Engineer: The target is a DUF2732 family protein from Lelliottia amnigena.

Target sequence: MQKEQPKMFIPENDPLMAVIDIAKKEERKARAAAVSVRLEALAVHIANKRMNSLEVAELLRGEAARYENESMEVH

Starting binder: SEEEEFSEEDKELIKYLRAAFKEIIKMAKNGELSDDAHINKFVALGVKATKGRSLKVVVKILKIVIEFLEELAEIEKKKKQ

This is the structural model for those sequences.
Amino acid sequence: MQKEQPKMFIPENDPLMAVIDIAKKEERKARAAAVSVRLEALAVHIANKRMNSLEVAELLRGEAARYENESMEVH
Amino acid sequence: SEEEEFSEEDKELIKYLRAAFKEIIKMAKNGELSDDAHINKFVALGVKATKGRSLKVVVKILKIVIEFLEELAEIEKKKKQ
Repeated sequence: MQKEQPKMFIPENDPLMAVIDIAKKEERKARAAAVSVRLEALAVHIANKRMNSLEVAELLRGEAARYENESMEVH
Repeated sequence: SEEEEFSEEDKELIKYLRAAFKEIIKMAKNGELSDDAHINKFVALGVKATKGRSLKVVVKILKIVIEFLEELAEIEKKKKQ
């Protein structure tokens, strides 16, 4: 017995929603990769320079604030 | 709690970093820490630990490193006096 009815409501496995979810994951992955590249370069800079502890703390505070704002973005 | 928002791998990383920094603070208080180059290499290790983590985890790790640096700066200030 087959029941055909139009799915006029919000389907749970909408293919468009799946594509949007994949795109969101790829965007988060690209952003995390960019952050990782920047932080690796920063880590090398910190390791090779004789920055004092407060100078490094201020540098890292700026980076943390930047990422906190980005993690709170909403579209 | 904040720990509920992190994976077990992230929780273990945070725990490891706090333990490593606690040992460095102990060395600094005992006058066993040699110079800024060694300190900055440990800081760089903490920053590199953010690789591949979510931004929420990255912020948490950076704040832990900042707390460590501020505590260390206070100890270093007392050593020069």

Analyst: All structures and effects on binding here are computed predictions, not measurements.

Engineer: The first candidate changes the binder's Lys51 to Arg, Arg53 to Met, Leu62 to Lys and Glu70 to Tyr. Lys51 and Glu70 form salt bridges with target Glu40 and Arg61, Arg53 grazes target Ala32, and Leu62 packs against target Glu63, Ala64 and Tyr67. Should it bind worse than the start?

Analyst: Yes, far worse by prediction, with no reliable pose. Burying a charge at 62 and giving up the Glu70 salt bridge are plausible costs, but their effects can't be separated. The start remains the working design.

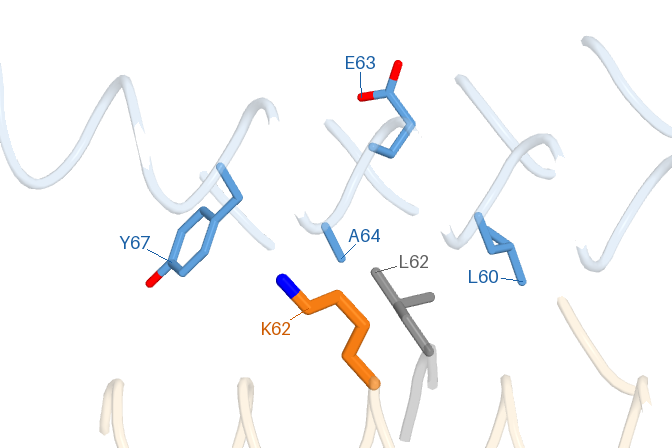
Leu62 to Lys near target Glu63, Ala64 and Tyr67, with the old side chain gray, the new one orange and target residues blue. These views use one predicted model apiece and draw its polar contacts as dashes; some don't hold up in repeat predictions, and the text doesn't count them.

Engineer: How is binding affected by Ile24 to Val and Ile66 to Ala? Ile24, in helix 1, has no steady target contact, while Ile66, in helix 3, rests on target Leu60 and Arg61.

Analyst: Predicted binding improves greatly, and this becomes the working design. Ala66 sits against target Ala57 and Arg61, while binder Glu70 gains target Ala57 and binder Leu72 gains target Ser53. A smaller side chain probably lets the helices settle closer, though Val24 could contribute indirectly.

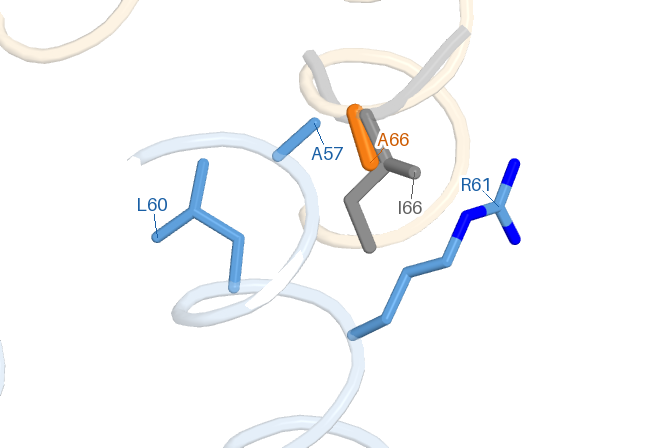
Ile66 to Ala beside target Ala57, Leu60 and Arg61.

Engineer: What's the verdict on Val58 to Trp and Glu70 to Trp? Val58 touches target Val35 and Tyr67, and Glu70 lies on target Ala57 while pairing with Arg61.

Analyst: Unfavorable: much weaker predicted binding, without a dependable pose. Such large rings may not fit between the helices, and Trp70 cannot form the salt bridge.

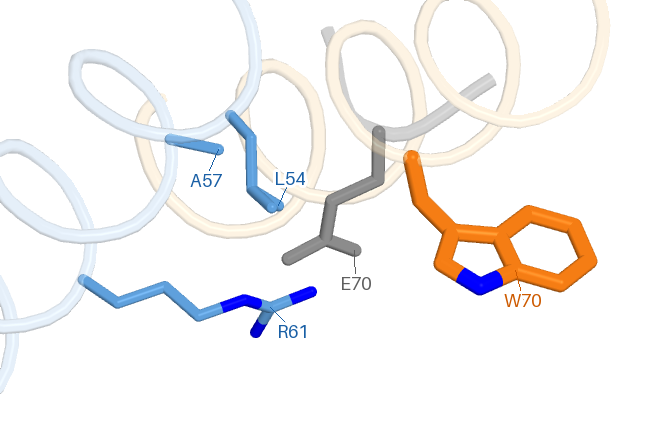
Glu70 to Trp, laid onto the earlier design's pose, near target Leu54, Ala57 and Arg61.

Engineer: Take Asn40 to Arg and Ala66 to Trp. Asn40, in helix 2, brushes target Ala47, and Ala66 meets target Ala57 and Arg61. Should this bind worse than the working design?

Analyst: Yes, the prediction is far worse. Trp66 additionally reaches target Leu60 and Ala64, but binder Glu70 and Leu72 lose their recently gained packing, as though the ring props the helices apart. Arg40 also brings positive charge near target Arg50, so either substitution could hurt.

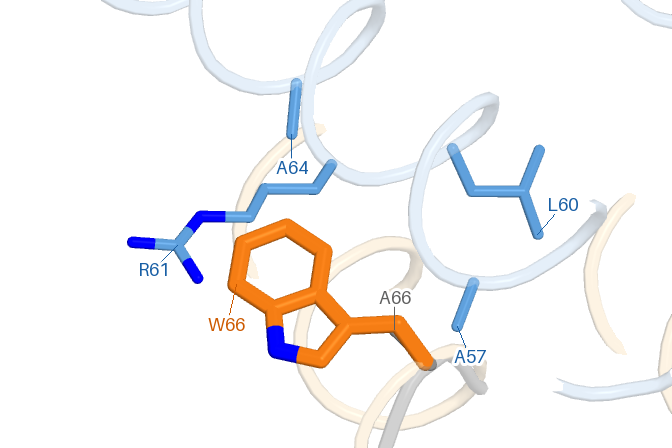
Ala66 to Trp among target Ala57, Leu60, Arg61 and Ala64.

Engineer: What happens with Leu55 to Asp and Glu76 to Lys? In helix 3, Leu55 leans on target Tyr67 and Glu76 hydrogen-bonds to target Ser53.

Analyst: Predicted binding hardly moves, and neither is kept. Asp55 forms a salt bridge with target Arg31, while Lys76 finds no steady partner and binder Leu72 leaves target Ser53. The new charge pair may offset the losses.

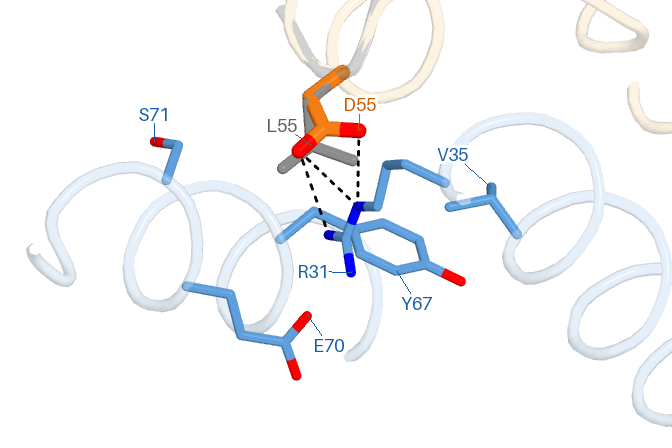
Leu55 to Asp near target Arg31 and Tyr67.

Engineer: What's the verdict on Val43 to Phe, Val47 to Tyr, Lys51 to Gln and Val58 to Leu? Val43 contacts target Ala43 and Ile46, Val47 target Leu39 and Glu40, and Val58 target Val35 and Tyr67. Lys51 only skims target Ser36.

Analyst: Unfavorable: binding is modelled as far weaker, and the pose is uncertain. Enlarging three valines at once probably overfills the interface, although no single culprit emerges.

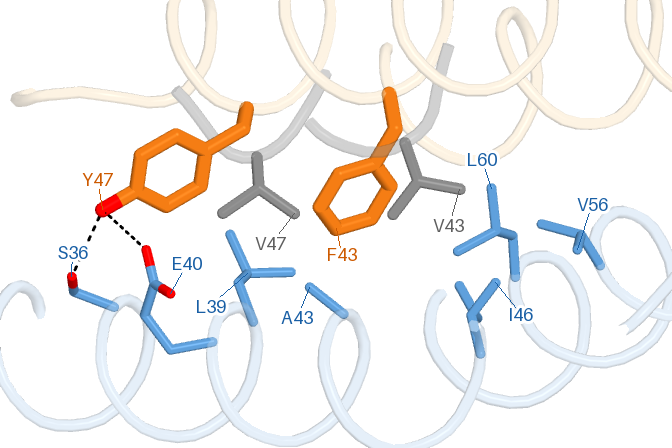
Val43 to Phe and Val47 to Tyr near target Leu39, Glu40, Ala43 and Ile46.

Engineer: Should Lys51 to Arg with Glu70 to Asn bind worse? Lys51, in the loop, is just within reach of target Ser36, and Glu70 has target Ala57 and the Arg61 salt bridge.

Analyst: No, it is predicted to be about the same, so the working design stands. Arg51 pairs with target Glu40, and Asn70 hydrogen-bonds to target Arg61. A neutral polar partner may suffice there, or Arg51 may compensate.

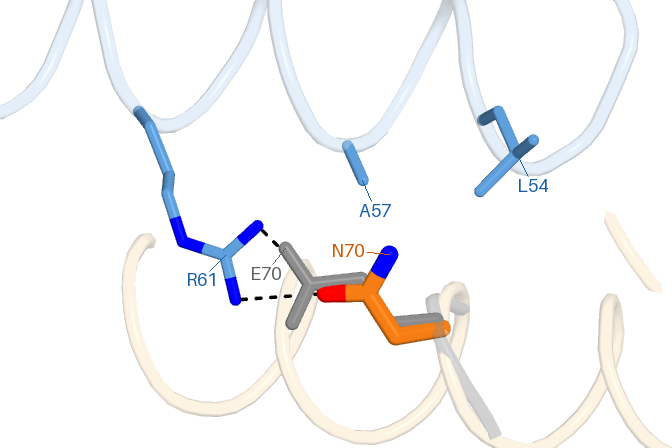
Glu70 to Asn beside target Ala57 and Arg61.

Engineer: How is binding affected by Asp36 to Gln and Arg53 to Lys? Asp36, in helix 2, scarcely reaches target Arg50, and Arg53, in the loop, has no stable contact.

Analyst: Positively, in the prediction, and both enter the working design. Gln36 packs against target Arg50 and hydrogen-bonds to the backbone of target Met51. Lys53 grazes target Ala32, and binder Leu55 gains target Arg31. Glutamine's longer reach and hydrogen-donating amide seem to suit this target loop, though its effect isn't isolated.

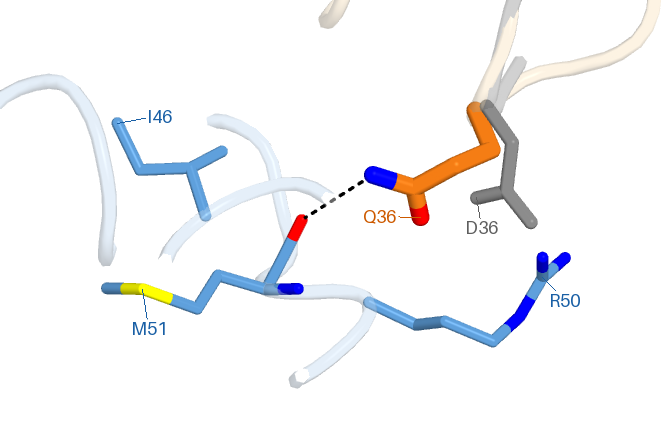
Asp36 to Gln beside target Arg50 and Met51.

Engineer: And the verdict on Lys53 to Gln and Ala73 to Leu? Lys53 brushes target Ala32, and Ala73 rests against target Leu54.

Analyst: Indifferent: no real predicted change, so neither stays. Both keep the same partners, while small gains and losses elsewhere apparently cancel.

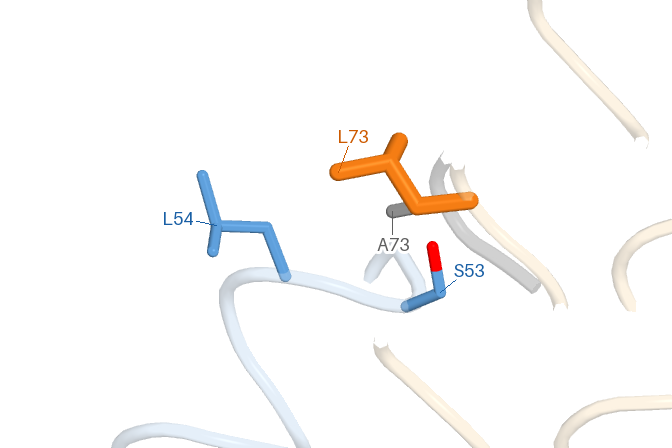
Ala73 to Leu near target Ser53 and Leu54.

Engineer: Consider Lys53 to Arg, Leu62 to Glu, Lys63 to Phe and Leu69 to Ile. Lys53 grazes target Ala32, Leu62 nestles among target Leu39, Glu63, Ala64 and Tyr67, Lys63 pairs with target Glu68, and Leu69 covers target Ser53, Val56 and Ala57. Should binding be worse?

Analyst: Yes, it is expected to be far worse. Arg53 and Ile69 keep their contacts, but Phe63 trades the salt bridge for target Ala64 and Ala65. Glu62 hydrogen-bonds to the backbone of target Ala64, yet both it and binder Leu55 lose target Tyr67. A charge in this largely nonpolar patch is a likely cost.

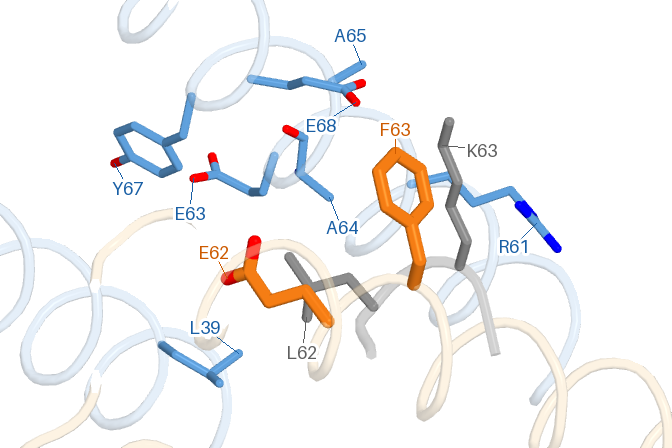
Leu62 to Glu and Lys63 to Phe near target Leu39, Ala64, Tyr67 and Glu68.

Engineer: What do Val59 to Thr and Val65 to Ala do? Val59 touches target Ala64, Tyr67 and Glu68, and Val65 touches target Leu60.

Analyst: Very little to predicted binding, and they aren't adopted. Thr59 loses target Tyr67 and Ala65 barely reaches target Leu60, while binder Leu55 and Lys63 gain packing. The lost contacts appear dispensable or compensated.

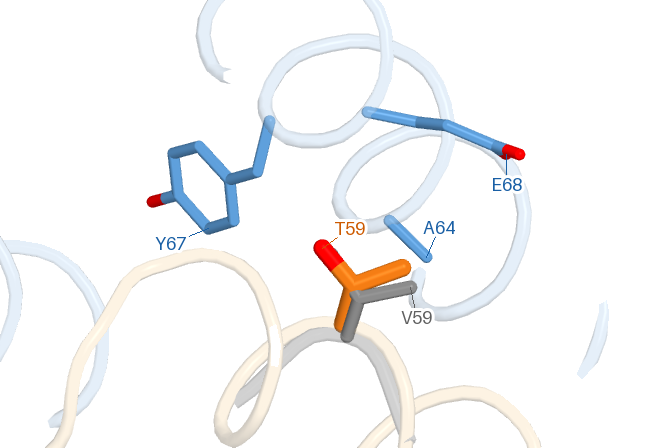
Val59 to Thr beside target Ala64, Tyr67 and Glu68.

Engineer: What's the verdict on Gly52 to Met and Ala73 to Trp? Gly52, in the loop, skims target Ala32, and Ala73 meets target Leu54.

Analyst: Indifferent by prediction, leaving the working design unchanged. Met52 packs against target Ala32 and Ala33, and Trp73 against target Asn52 and Leu54, each adding backbone hydrogen bonding. These positions seem to have room, but the contacts don't explain why nothing is gained.

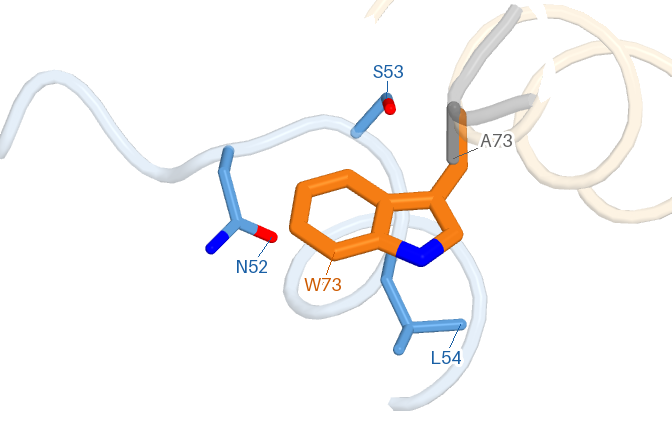
Ala73 to Trp near target Asn52, Ser53 and Leu54.

Engineer: Should Gln36 to Met with Leu55 to Trp bind worse? Gln36 engages target Arg50 and the Met51 backbone, and Leu55 touches target Arg31, Tyr67 and Ser71.

Analyst: Yes, predicted binding is worse. Met36 still lies against target Arg50 but loses the hydrogen bond, and Trp55 leaves target Arg31 and Tyr67 for Glu68, keeping Ser71. This fits a role for the amide at 36, though the tryptophan may matter too.

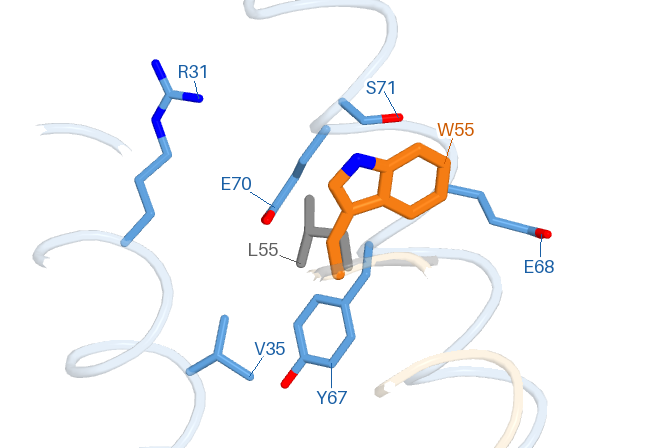
Leu55 to Trp near target Arg31, Tyr67, Glu68 and Ser71.

Engineer: How about Lys51 to Glu, Val59 to Thr, Leu69 to Phe and Leu72 to Val? Lys51 brushes target Ser36, Val59 contacts target Ala64, Tyr67 and Glu68, Leu69 covers target Ser53, Val56 and Ala57, and Leu72 touches target Ser53.

Analyst: Computed binding is essentially unchanged, and none is kept. Phe69 and Val72 retain their partners, Thr59 keeps only target Ala64, and Glu51 sits near the like-charged target Glu40. The flexible loop may soften that repulsion.

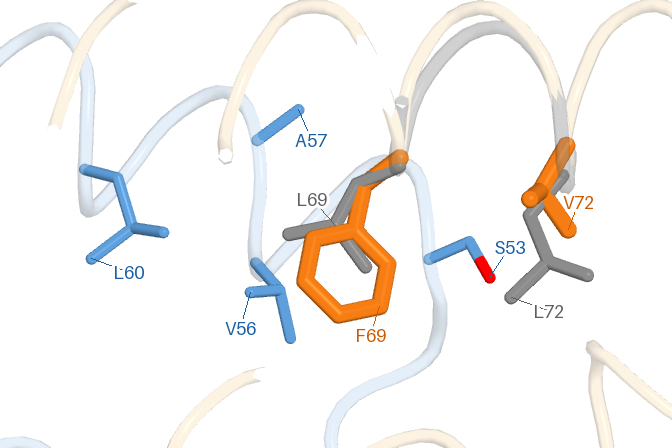
Leu69 to Phe and Leu72 to Val against target Ser53, Val56 and Ala57.

Engineer: What's the verdict on Gln36 to Asn and Ile39 to Tyr? Gln36 holds target Arg50 and the Met51 backbone, and Ile39, in helix 2, packs against target Asn52, Ser53 and Val56.

Analyst: Unfavorable: far weaker predicted binding. Asn36 makes no steady contact, presumably being too short. Tyr39 keeps the packing and hydrogen-bonds to the target Met51 backbone, but binder Leu72 loses target Ser53, so the ring's bulk may also cost something.

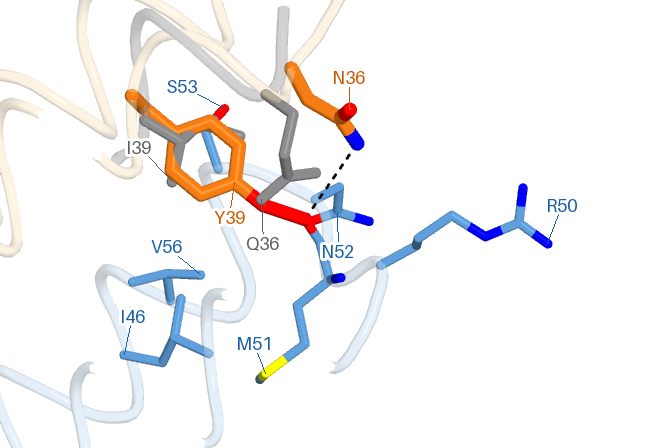
Ile39 to Tyr and Gln36 to Asn near target Arg50, Met51, Asn52, Ser53 and Val56.

Engineer: Take Met27 to Ala, Asp35 to Glu, Thr50 to Ser and Val59 to Thr. Met27 and Asp35 lack steady target contacts, Thr50 rests on target Leu39, and Val59 on target Ala64, Tyr67 and Glu68. Should this bind worse?

Analyst: No, it is predicted to bind better and becomes the working design. Glu35, in helix 2, hydrogen-bonds to the side chain and backbone of target Ser53, and binder Gln36 adds a bond to the target Arg50 backbone. Ala27 makes no steady contact, while Ser50, Thr59 and binder Ala73 lose packing. Glutamate's extra reach is the likeliest explanation, though it isn't tested alone.

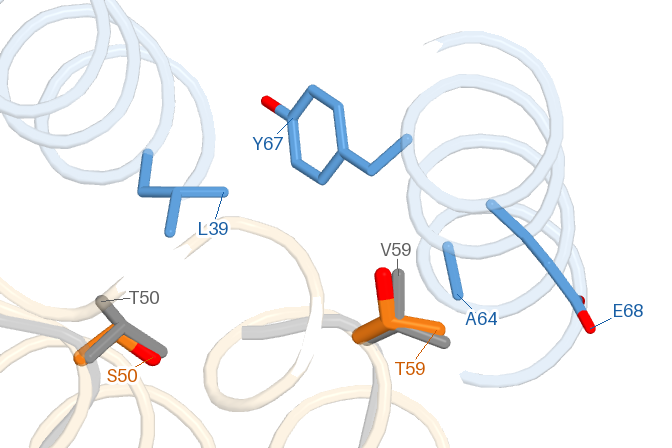
Val59 to Thr and Thr50 to Ser near target Leu39, Ala64, Tyr67 and Glu68.

Engineer: How is binding affected by Glu35 to Ser, Leu55 to Tyr, Leu62 to Gln and Ala73 to Leu? Glu35 bonds to target Ser53, Leu55 touches target Tyr67, Leu62 sits among target Leu39, Glu63, Ala64 and Tyr67, and Ala73 grazes target Ser53 and Leu54.

Analyst: Very negatively, in the prediction, and no trustworthy pose emerges. Ser35 is probably too short to reach, and Gln62 again makes a hydrophobic position polar. Tyr55 may contribute, whereas Leu73 was tolerated earlier.

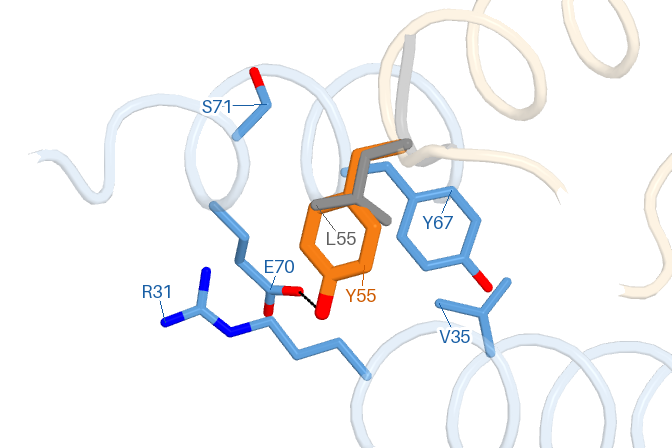
Leu55 to Tyr near target Arg31, Val35 and Tyr67.

Engineer: And the verdict on Lys41 to Arg and Thr59 to Val? Lys41, in helix 2, has no steady target contact, and Thr59 touches target Ala64.

Analyst: Indifferent: predicted binding stays about level, and neither is kept. Arg41 finds no partner, while Val59 regains target Tyr67 and Glu68. That suggests Thr59 contributed little to the earlier gain.

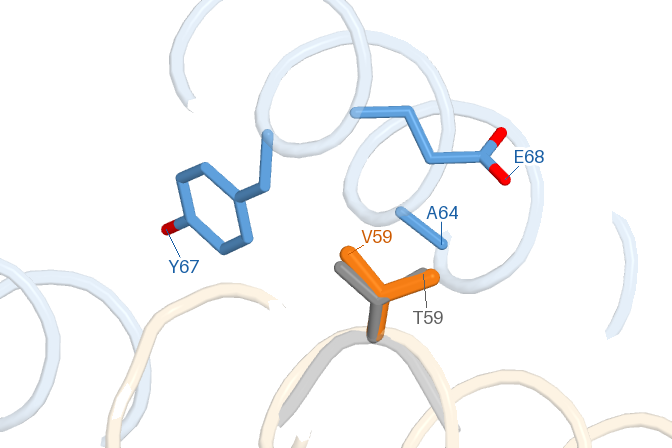
Thr59 to Val beside target Ala64, Tyr67 and Glu68.

Engineer: Should Leu55 to Ser, Val65 to Ile, Leu69 to Trp and Glu70 to Asp bind worse? Leu55 contacts target Tyr67, Val65 target Leu60, Leu69 target Val56 and Ala57, and Glu70 target Ala57 and Arg61.

Analyst: Yes, far worse by prediction, with the pose unresolved. Trp69 may exceed a space that accepted phenylalanine, and Ile65 could add crowding. Shortening 55 and 70 was tolerated in other candidates, so those are less obvious causes.

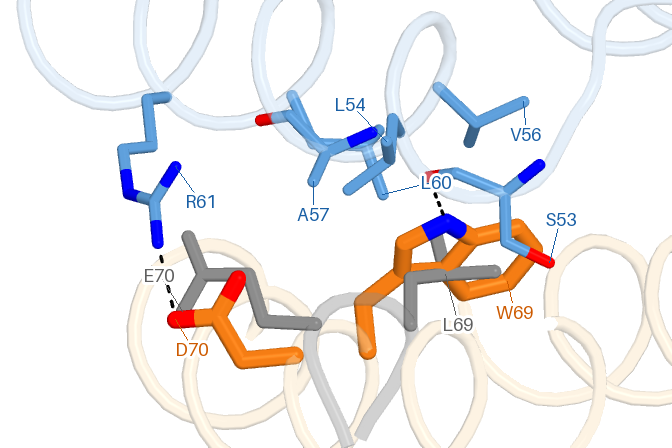
Leu69 to Trp and Glu70 to Asp near target Val56, Ala57, Leu60 and Arg61.

Engineer: Which design is best overall?

Analyst: The working design, carrying Ile24 to Val, Met27 to Ala, Asp35 to Glu, Asp36 to Gln, Thr50 to Ser, Arg53 to Lys, Val59 to Thr and Ile66 to Ala. Its modelled interface is confident, and it is predicted to bind far better than the start.

Final binder: SEEEEFSEEDKELIKYLRAAFKEVIKAAKNGELSEQAHINKFVALGVKASKGKSLKVVTKILKIVAEFLEELAEIEKKKKQ

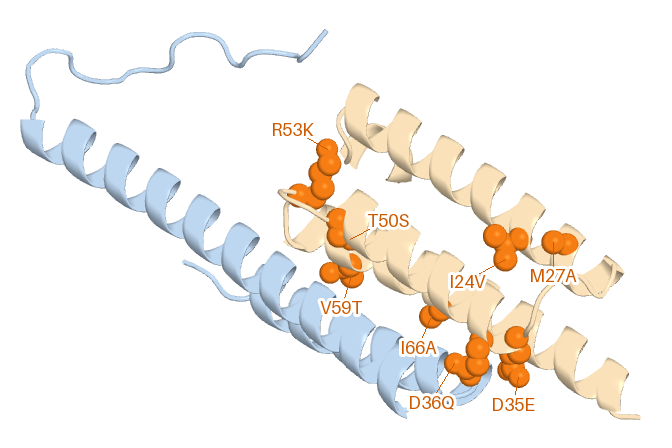
The whole final complex, with the target pale blue, the binder pale orange and side chains that differ from the start as orange spheres.

Engineer: So what does this target want from a binder?

Analyst: The predictions favor compact hydrophobic packing along its helices. That means Leu62 against target Leu39, Ala64 and Tyr67, a small Ala66 facing target Ala57 and Arg61, and Leu69, or perhaps phenylalanine, over target Val56 and Ala57. Binder Ile39, Val43, Val47 and Val58 complete that surface.

They also favor polar side chains long enough to hydrogen-bond with the target from Arg50 to Ser53, namely binder Glu35 and Gln36. Binder Lys63 and Glu70 pair with target Glu68 and Arg61, although asparagine can be tolerated at 70. Binder positions 51, 52, 59 and 73 look forgiving.

They disfavor polar or charged residues at binder 62, shorter side chains at 35 and 36, aromatics at 39, 43, 47, 55 and 70, and tryptophan at 58, 66 or 69. Each warning comes from combined substitutions, so it remains an inference.